Scientist: The starting design is an antibody Fv: VH: QVQLVQSGAEVKKPGASVKVSCKAFGYTFTESEIHWVRQAPGQGLEWVGWIFPASGNTNYAQKFQGRVTMTRDTSISTAYMELSRLRSDDTAVYYCARGSADPDLGYVLEYWGQGTMVTVSS VL: DIQMTQSPSSVSASVGDRVTIACRASQSIDDYLNWYQQRPGKAPQLLIYAASTLQSGVPSRFSGSGSGTDFTLTINSLQPEDFATYYCQQRYDYPLTFGGGTKLEIK

Its target is the ribosome-associated translation inhibitor RaiA from Bacteroidota: MNVQIQTVHFDADSKLIDHVNKKIQKLNTFYDRIVSVDVFLKLDNFAHQIKDKTAEIRVRIPRQDLFVKHESKSFEESFDLAFDSLVNQVKRKKEKKFQ

This is the structural model for those sequences.
């Protein structure tokens, strides 16, 4: 599983990057055919926007990509909410396979 | 009007390397994978791998692992494929092709470059 | 690896004919199958994805069918521009693999 983490318009500290890596490695417990994961952490500069920290996760599996996005006031929150949404999508895809 | 324009034909000796370019027009370069597919003279199509331009992440067919490197330059919307330790059975037309931006169609090769002939001969 | 077997390897036909090309996968690939057309000296072009969905701009005389392991491409009322080589391709699992091709020739 090839993992890339990109930051846009900010420098992420090592605790954030370690948190992201640790959670992404757990994706294999939900689906064992993951080819790659791209995580984008973006600082948006919209005027008057409080929720300016976006996490996007794109996962390559056979047949299709999974994509999730969330924005909030912190990168850890945005990533955790995006990750939870991703896990739900992975579970739904696995469930449809056995029906 | 999506278009992929590839670099010109190459003639190489066994053991050399070749780097083929693929310049994208008419869409957001970072939204889709660029696949590389080759076709030996008179033969069928063979998938080499893909690169995702936004991150630079790659996936190679096992046959090419260790000999192929895919890169990109997002500032000029250009993808590259480099194949090293060339041998005569690497002689082929090398195509770049754009995958769909639709996540459900990620491995559908919608648009193709014109191809780059690579000839490996002693 | 998933092997894709096309038959026949070549077929001769006349303008106006109906032609059917077969593609078989070595395991079930559901409907994760694409068809490409390659005219002589040209790059391949996408015709059909998801076994039966026509790509935008493809004439309605082309149709695809099948699911699982057995797939067909049908061309109704052949036109001069249809004389080409046709490839199936699976996107069910890595590596992506193509059939050996079917060359459609004018009779």
């Amino acid at each position: 599983m090839n993992v890339q983490i990109q930051t846009v318009h900010f420098d992420a500290d090592s605790k954030l990057i370690d948190h992201v890596n640790k959670k992404i490695q757990k994706l294999n417990t939900f689906y064992d055919r993951i080819v790659s994961v791209d995580v984008f952490l973006k600082l948006d500069n919209f005027a008057h926007q409080i929720k300016d920290k976006t996490a996007e996760i794109r996962v390559r599996i056979p047949r299709q990509d999974l994509f999730v996005k969330h924005e909030s006031k912190s990168f850890e929150e945005s990533f955790d909410l995006a990750f939870d949404s991703l896990v739900n999508q992975v579970k739904r895809k696995k469930e449809k396979k056995f029906q | 009007q999506v278009q992929l324009v590839q670099s010109g034909a190459e003639v190489k000796k066994p053991g050399a390397s070749v780097k083929v370019s693929c310049k994208a027009f008419g869409y957001t370069f970072t939204e889709s994978e660029i696949h590389w597919v080759r076709q030996a003279p008179g033969q069928g199509l063979e998938w080499v791998g893909w690169i995702f331009p936004a991150s630079g992440n790659t996936n190679y067919a096992q046959k090419f692992q260790g000999r192929v490197t895919m890169t990109r330059d997002t500032s000029i919307s250009t993808a590259y494929m480099e194949l090293s330790r060339l041998r005569s059975d690497d002689t082929a037309v090398y195509y770049c092709a754009r995958g769909s931006a639709d996540p459900d169609l990620g491995y559908v090769l919608e648009y193709w470059g014109q191809g780059t002939m690579v000839t490996v001969s002693s | 690896d998933i092997q894709m077997t096309q038959s026949p390897s070549s077929v001769s036909a006349s303008v106006g004919d109906r032609v059917t090309i077969a593609c078989r996968a070595s395991q079930s690939i559901d409907d994760y199958l694409n068809w490409y057309q390659q005219r002589p000296g040209k790059a391949p072009q996408l015709l059909i994805y998801a076994a039966s969905t026509l790509q935008s701009g493809v004439p309605s005389r082309f149709s695809g069918s099948g699911s699982g392991t057995d797939f067909t491409l049908t061309i109704n009322s052949l036109q001069p521009e249809d004389f080409a080589t046709y490839y199936c391709q699976q996107r069910y699992d890595y590596p992506l693999t193509f059939g050996g091709g079917t060359k459609l020739e004018i009779k």

How does the antibody sit?

Colleague: CDR-H2 lies across the target's strands, CDR-H1 reaches target Arg60, and CDR-H3 and the light chain gather around the loop carrying target Arg63. Numbering runs sequentially along each chain; H: and L: mark heavy and light residues, and unprefixed ones are the target's. All structures and changes in binding here are computed, not measured.

Scientist: With that design as the reference, what does H:F52N do in CDR-H2?

Colleague: Predicted binding is reduced. H:Phe52 rests against Asp38, Phe40, Arg58 and Arg60. The variant cannot be placed reliably, but a small amide probably cannot cover that broad patch.

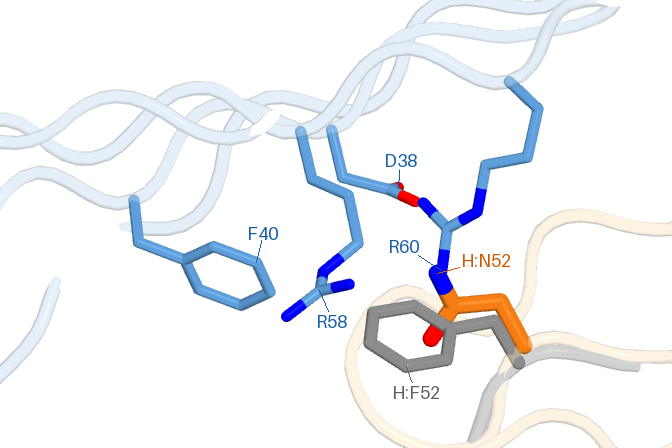
H:F52N overlaid on the reference pose, with the old side chain gray, the new one orange, and target Asp38, Phe40, Arg58 and Arg60 blue. Here and below, any dashes link polar atoms that lie close in one sampled model; some don't hold up in repeat predictions, and the text doesn't count them.

Scientist: And L:Y32L, in CDR-L1?

Colleague: Predicted affinity falls. L:Tyr32 lies against Arg63. The new pose is uncertain, though leucine lacks the flat, polar-tipped ring that often suits arginine.

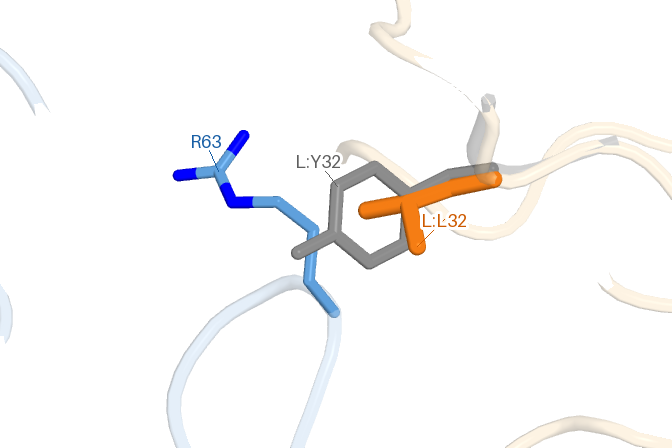
L:Y32L overlaid on the reference pose beside target Arg63.

Scientist: What about L:R91K, in CDR-L3?

Colleague: It is expected to reduce affinity. L:Arg91 hydrogen-bonds to the backbone of Arg63 through both backbone and side chain. Lysine keeps the charge but may miss the side-chain bond; no dependable pose confirms that.

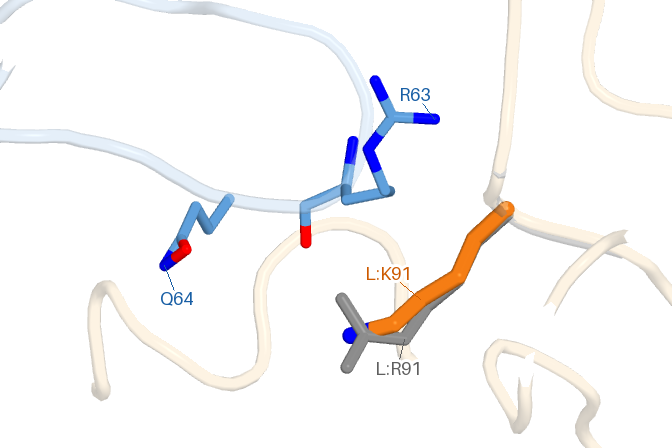
L:R91K overlaid on the reference pose near target Arg63 and Gln64.

Scientist: Next door, L:Y92R?

Colleague: Predicted binding is reduced. L:Tyr92 presses against Arg63 and bonds to it through its own backbone. The variant's placement is unclear, but two neighboring arginines could repel.

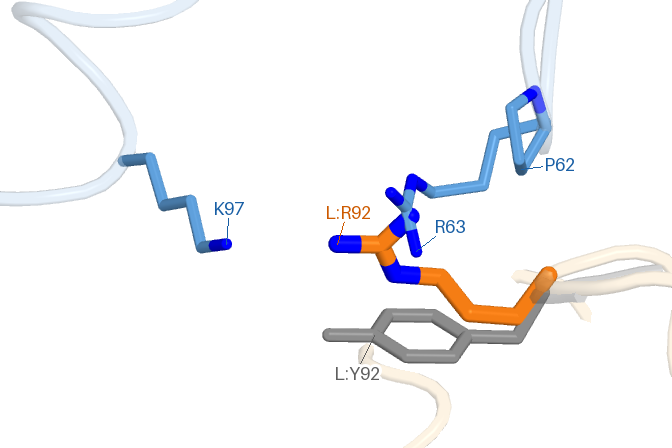
L:Y92R overlaid on the reference pose near target Pro62, Arg63 and Lys97.

Scientist: How does H:W50T fare in CDR-H2?

Colleague: Predicted affinity falls. H:Trp50 sets its large ring against Arg60. Threonine presumably leaves a gap, although the new arrangement is unresolved.

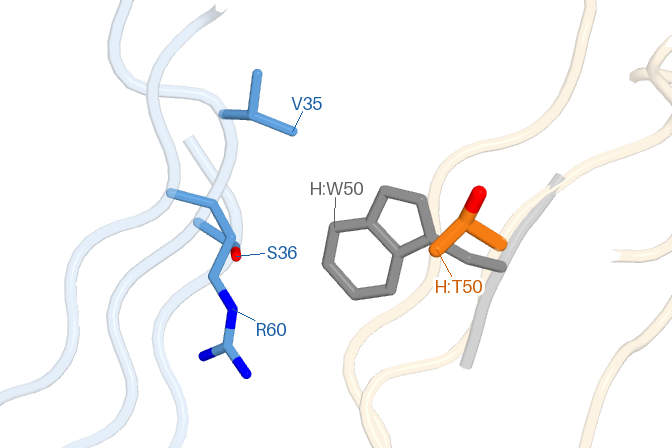
H:W50T overlaid on the reference pose near target Val35, Ser36 and Arg60.

Scientist: And H:N57Y, in the same loop?

Colleague: That mutation is expected to reduce affinity. H:Asn57 touches Gln4 and hydrogen-bonds to Asp38 and the backbone of Asn2. Without a trustworthy pose, I can only suggest that tyrosine is too bulky for this network.

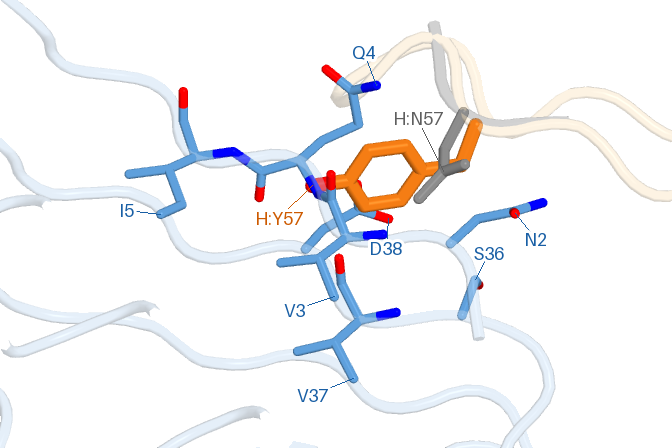
H:N57Y overlaid on the reference pose near target Asn2, Gln4 and Asp38.

Scientist: Back in CDR-L1, what does L:Y32F do?

Colleague: Predicted binding is reduced. Phenylalanine keeps the ring that meets Arg63 but drops the hydroxyl. Leucine lacks it too, so that group may matter, though neither variant has a reliable pose to show why.

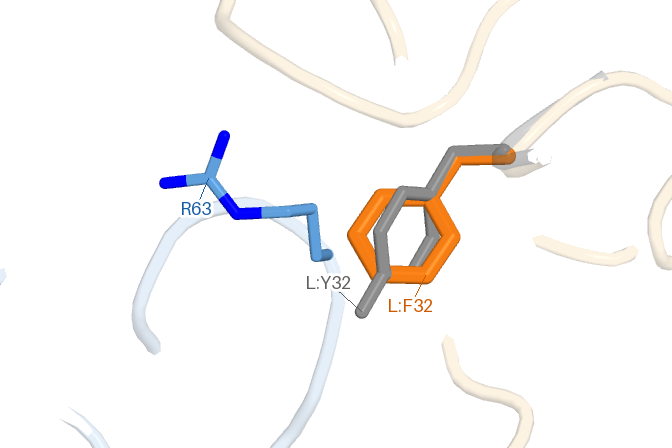
L:Y32F overlaid on the reference pose beside target Arg63.

Scientist: What about L:Y94N, in CDR-L3?

Colleague: Predicted affinity falls. L:Tyr94 covers Val35. Where asparagine ends up is uncertain, but a short polar group is probably a poorer partner for valine.

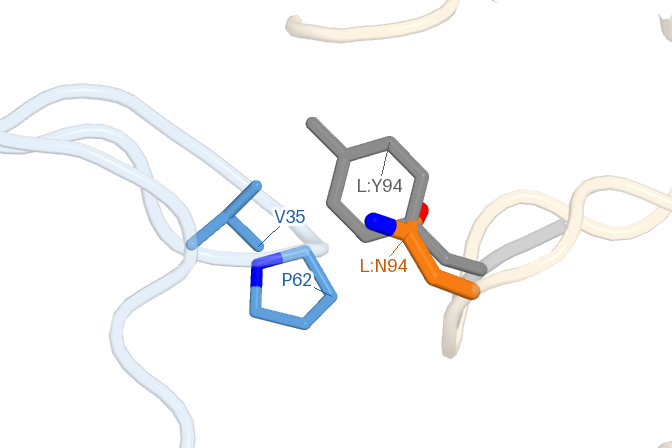
L:Y94N with target Val35 and Pro62.

Scientist: Suppose a step pairs H:A54V with H:N57Q in CDR-H2?

Colleague: Together they are expected to reduce affinity. H:Ala54 touches Phe40, while H:Asn57 bonds to Asn2 and Asp38. Both replacements are larger and might crowd the strands, but the pose is doubtful and their effects cannot be separated.

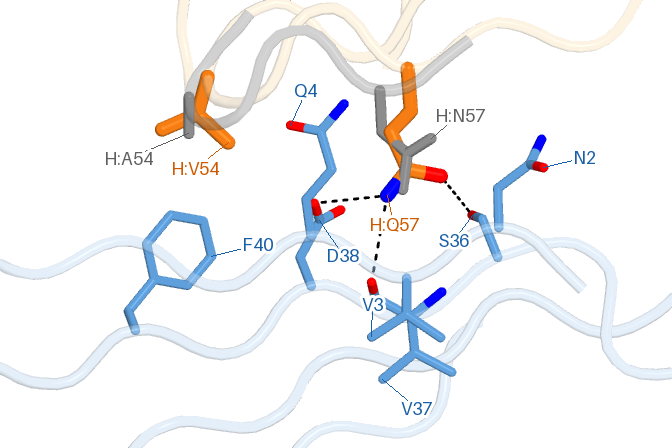
H:A54V and H:N57Q with target Asn2, Gln4, Asp38 and Phe40.

Scientist: And H:T58S in CDR-H2 with H:Y107F in CDR-H3?

Colleague: Predicted binding is reduced, so the start remains the reference. The H:Thr58 backbone bonds to Asn2; H:Tyr107 touches Pro62 and Arg63 and bonds to the Ile61 backbone. Phenylalanine cannot make that last bond, but the variant's geometry is unsettled and either mutation could be responsible.

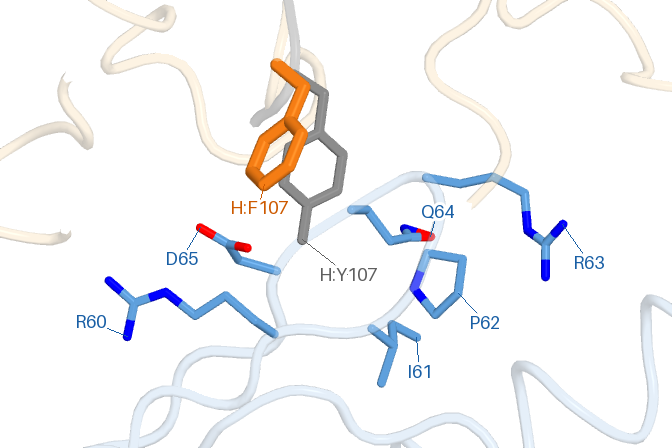
H:Y107F overlaid on the reference pose near target Ile61, Pro62 and Arg63.

Scientist: What about H:E33D in CDR-H1 with H:Y107N?

Colleague: Predicted affinity rises sharply, and this becomes the reference. Like the glutamate, H:Asp33 forms a salt bridge with Arg60 while sitting near the like-charged Asp65. H:Asn107 makes no lasting target contact, and H:Asn57 loses its bond to Asn2. These contacts don't explain the gain, and neither mutation can take the credit alone.

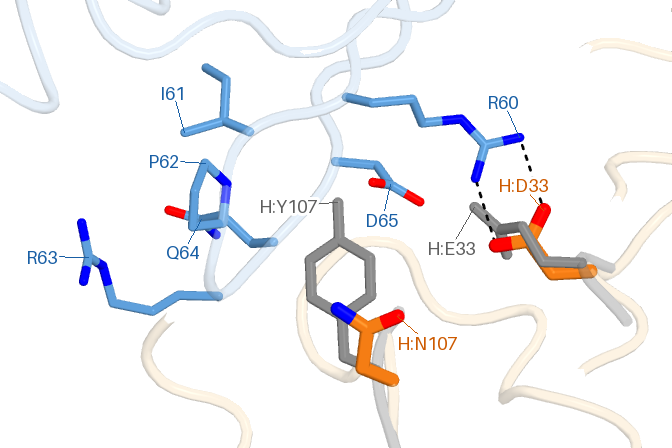
H:E33D and H:Y107N with target Arg60, Ile61, Pro62, Arg63 and Asp65.

Scientist: From there, L:Y32R with L:D93G, in CDR-L1 and CDR-L3?

Colleague: Predicted binding is greatly reduced. The pair removes a ring beside Arg63 and the salt bridge from L:Asp93 to Arg33. No clear pose emerges, but making the binder more positive near two target arginines plausibly hurts.

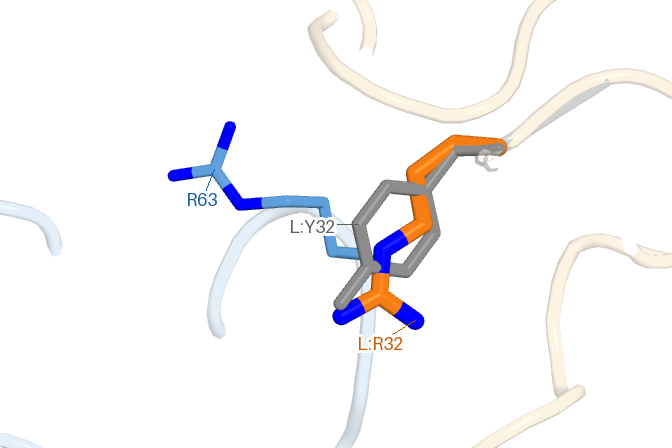
L:Y32R overlaid on the reference pose beside target Arg63.

Scientist: What does H:G106P do in CDR-H3?

Colleague: It is expected to enhance affinity, and it joins the reference. Glycine only grazes Arg63, whereas proline nestles against Arg63, Gln64 and Asp65. H:Asn57 also regains its bond to the Asn2 backbone. The added surface probably helps, and proline may stiffen the loop.

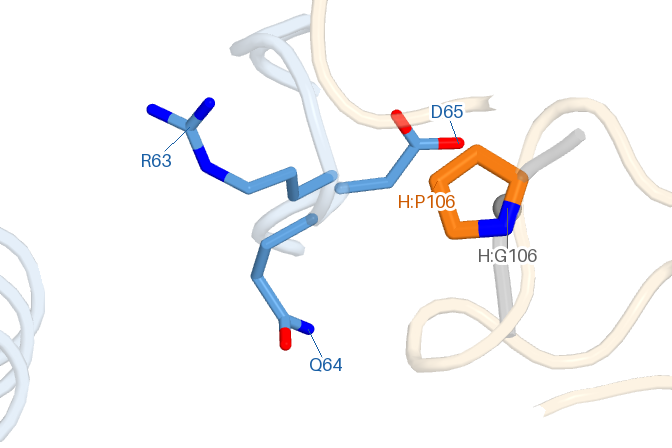
H:G106P with target Arg63, Gln64 and Asp65.

Scientist: And H:F52Y, in CDR-H2?

Colleague: Predicted binding is essentially unchanged, so phenylalanine stays. Tyrosine covers the same patch and adds a hydrogen bond to Arg58, without evident benefit. Alongside the asparagine result, this suggests the ring is what counts.

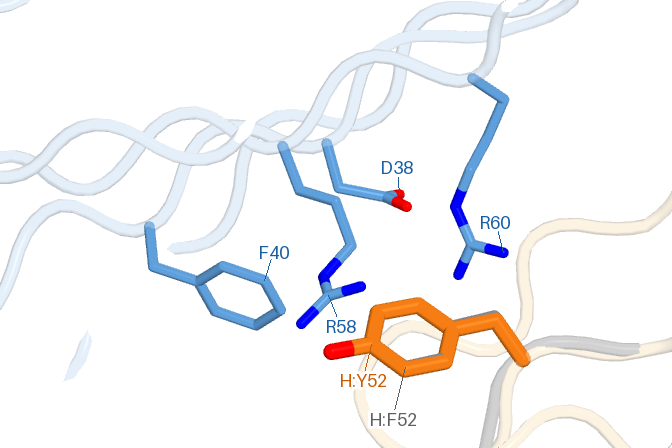
H:F52Y with target Asp38, Phe40, Arg58 and Arg60.

Scientist: How about H:S55F in CDR-H2, together with L:Y92R?

Colleague: Predicted affinity falls steeply. H:Ser55 bonds to Asp38 and fits against it and Phe40; phenylalanine swaps its hydroxyl for bulk. The pose is unreliable, and L:Y92R beside Arg63 is unfavorable alone in the starting design, so I cannot apportion the loss.

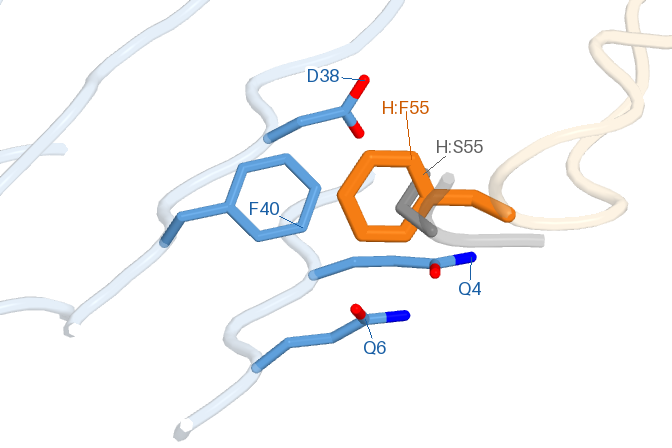
H:S55F with target Gln4, Gln6, Asp38 and Phe40.

Scientist: What happens with H:N107D, in CDR-H3?

Colleague: Predicted binding is improved, and the mutation is carried forward. Where asparagine has no stable partner, aspartate forms a salt bridge with Arg60. H:Asp33 gains one with Arg58, and H:Asn57 adds packing against Asn2 and a bond to the Val37 backbone. H:Phe52 loses contact with Arg60, and H:Pro106 with Asp65, but better charge pairing seems to outweigh that.

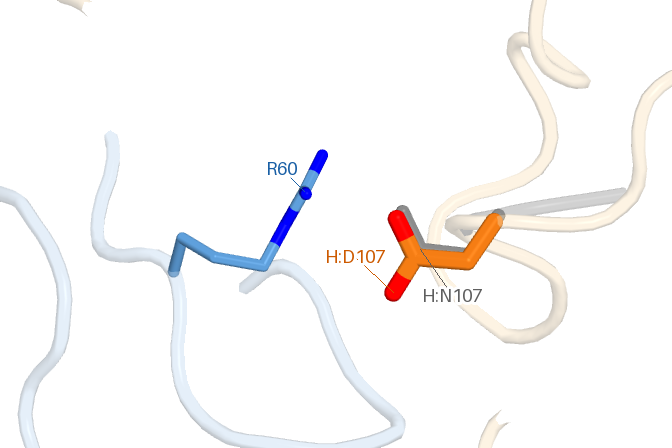
H:N107D with target Arg60.

Scientist: And H:A54L, in CDR-H2?

Colleague: Predicted affinity holds about level, so the reference keeps alanine. Both side chains touch Phe40, and the extra bulk finds no new partner.

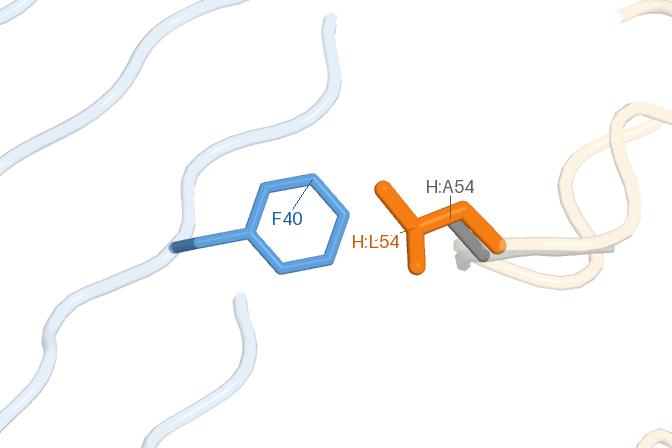
H:A54L with target Phe40.

Scientist: Farther along that loop, H:N59D?

Colleague: Predicted binding is roughly unchanged, and asparagine stays. Either residue rests on Val35. The acid forms no salt bridge, which may be why it adds nothing.

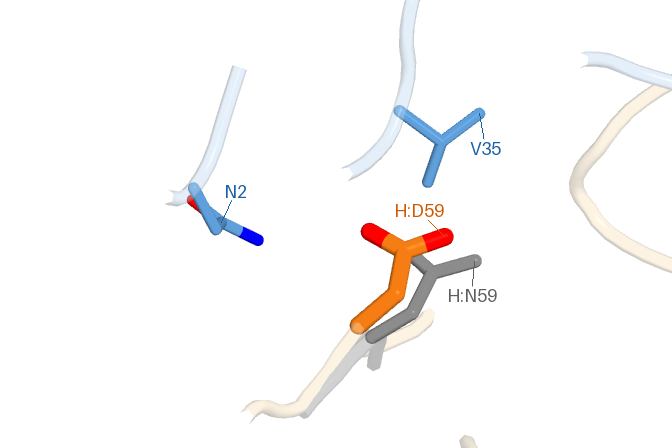
H:N59D with target Asn2 and Val35.

Scientist: Which design comes out best overall?

Colleague: The one carrying H:E33D, H:G106P and H:Y107D, the last by way of asparagine. Its predicted binding is greatly improved over the start, and its interface is modelled with confidence.

Its sequence is: VH: QVQLVQSGAEVKKPGASVKVSCKAFGYTFTESDIHWVRQAPGQGLEWVGWIFPASGNTNYAQKFQGRVTMTRDTSISTAYMELSRLRSDDTAVYYCARGSADPDLPDVLEYWGQGTMVTVSS VL: DIQMTQSPSSVSASVGDRVTIACRASQSIDDYLNWYQQRPGKAPQLLIYAASTLQSGVPSRFSGSGSGTDFTLTINSLQPEDFATYYCQQRYDYPLTFGGGTKLEIK

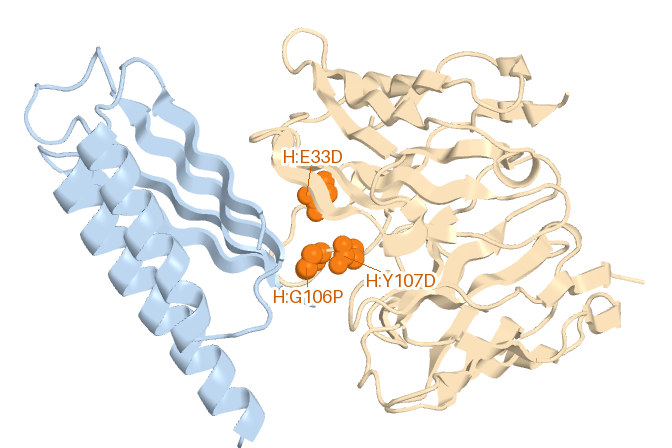
The final complex, with the target pale blue, the binder pale orange, and side chains that differ from the start as orange spheres.

Scientist: So what does this target want from a binder?

Colleague: The predictions favor acids placed directly against its arginines: H:Asp33 with Arg58 and Arg60, H:Asp107 with Arg60, and probably L:Asp93 with Arg33. They also favor H:Pro106 against the Arg63 loop, and aromatic cover from H:Trp50 on Arg60, phenylalanine or tyrosine at H:52 on Asp38 and Arg58, L:Tyr32 and L:Tyr92 on Arg63, and L:Tyr94 on Val35. L:Arg91 is preferred for bonding to the loop's backbone, while small polar H:Ser55 and H:Asn57 appear to suit the strands around Asp38.

The predictions argue against shrinking those aromatics, adding positive charge beside Arg63, or crowding the polar network on the strands. Extra bulk at H:54 or an unpaired acid at H:59 is tolerated, but brings no expected gain.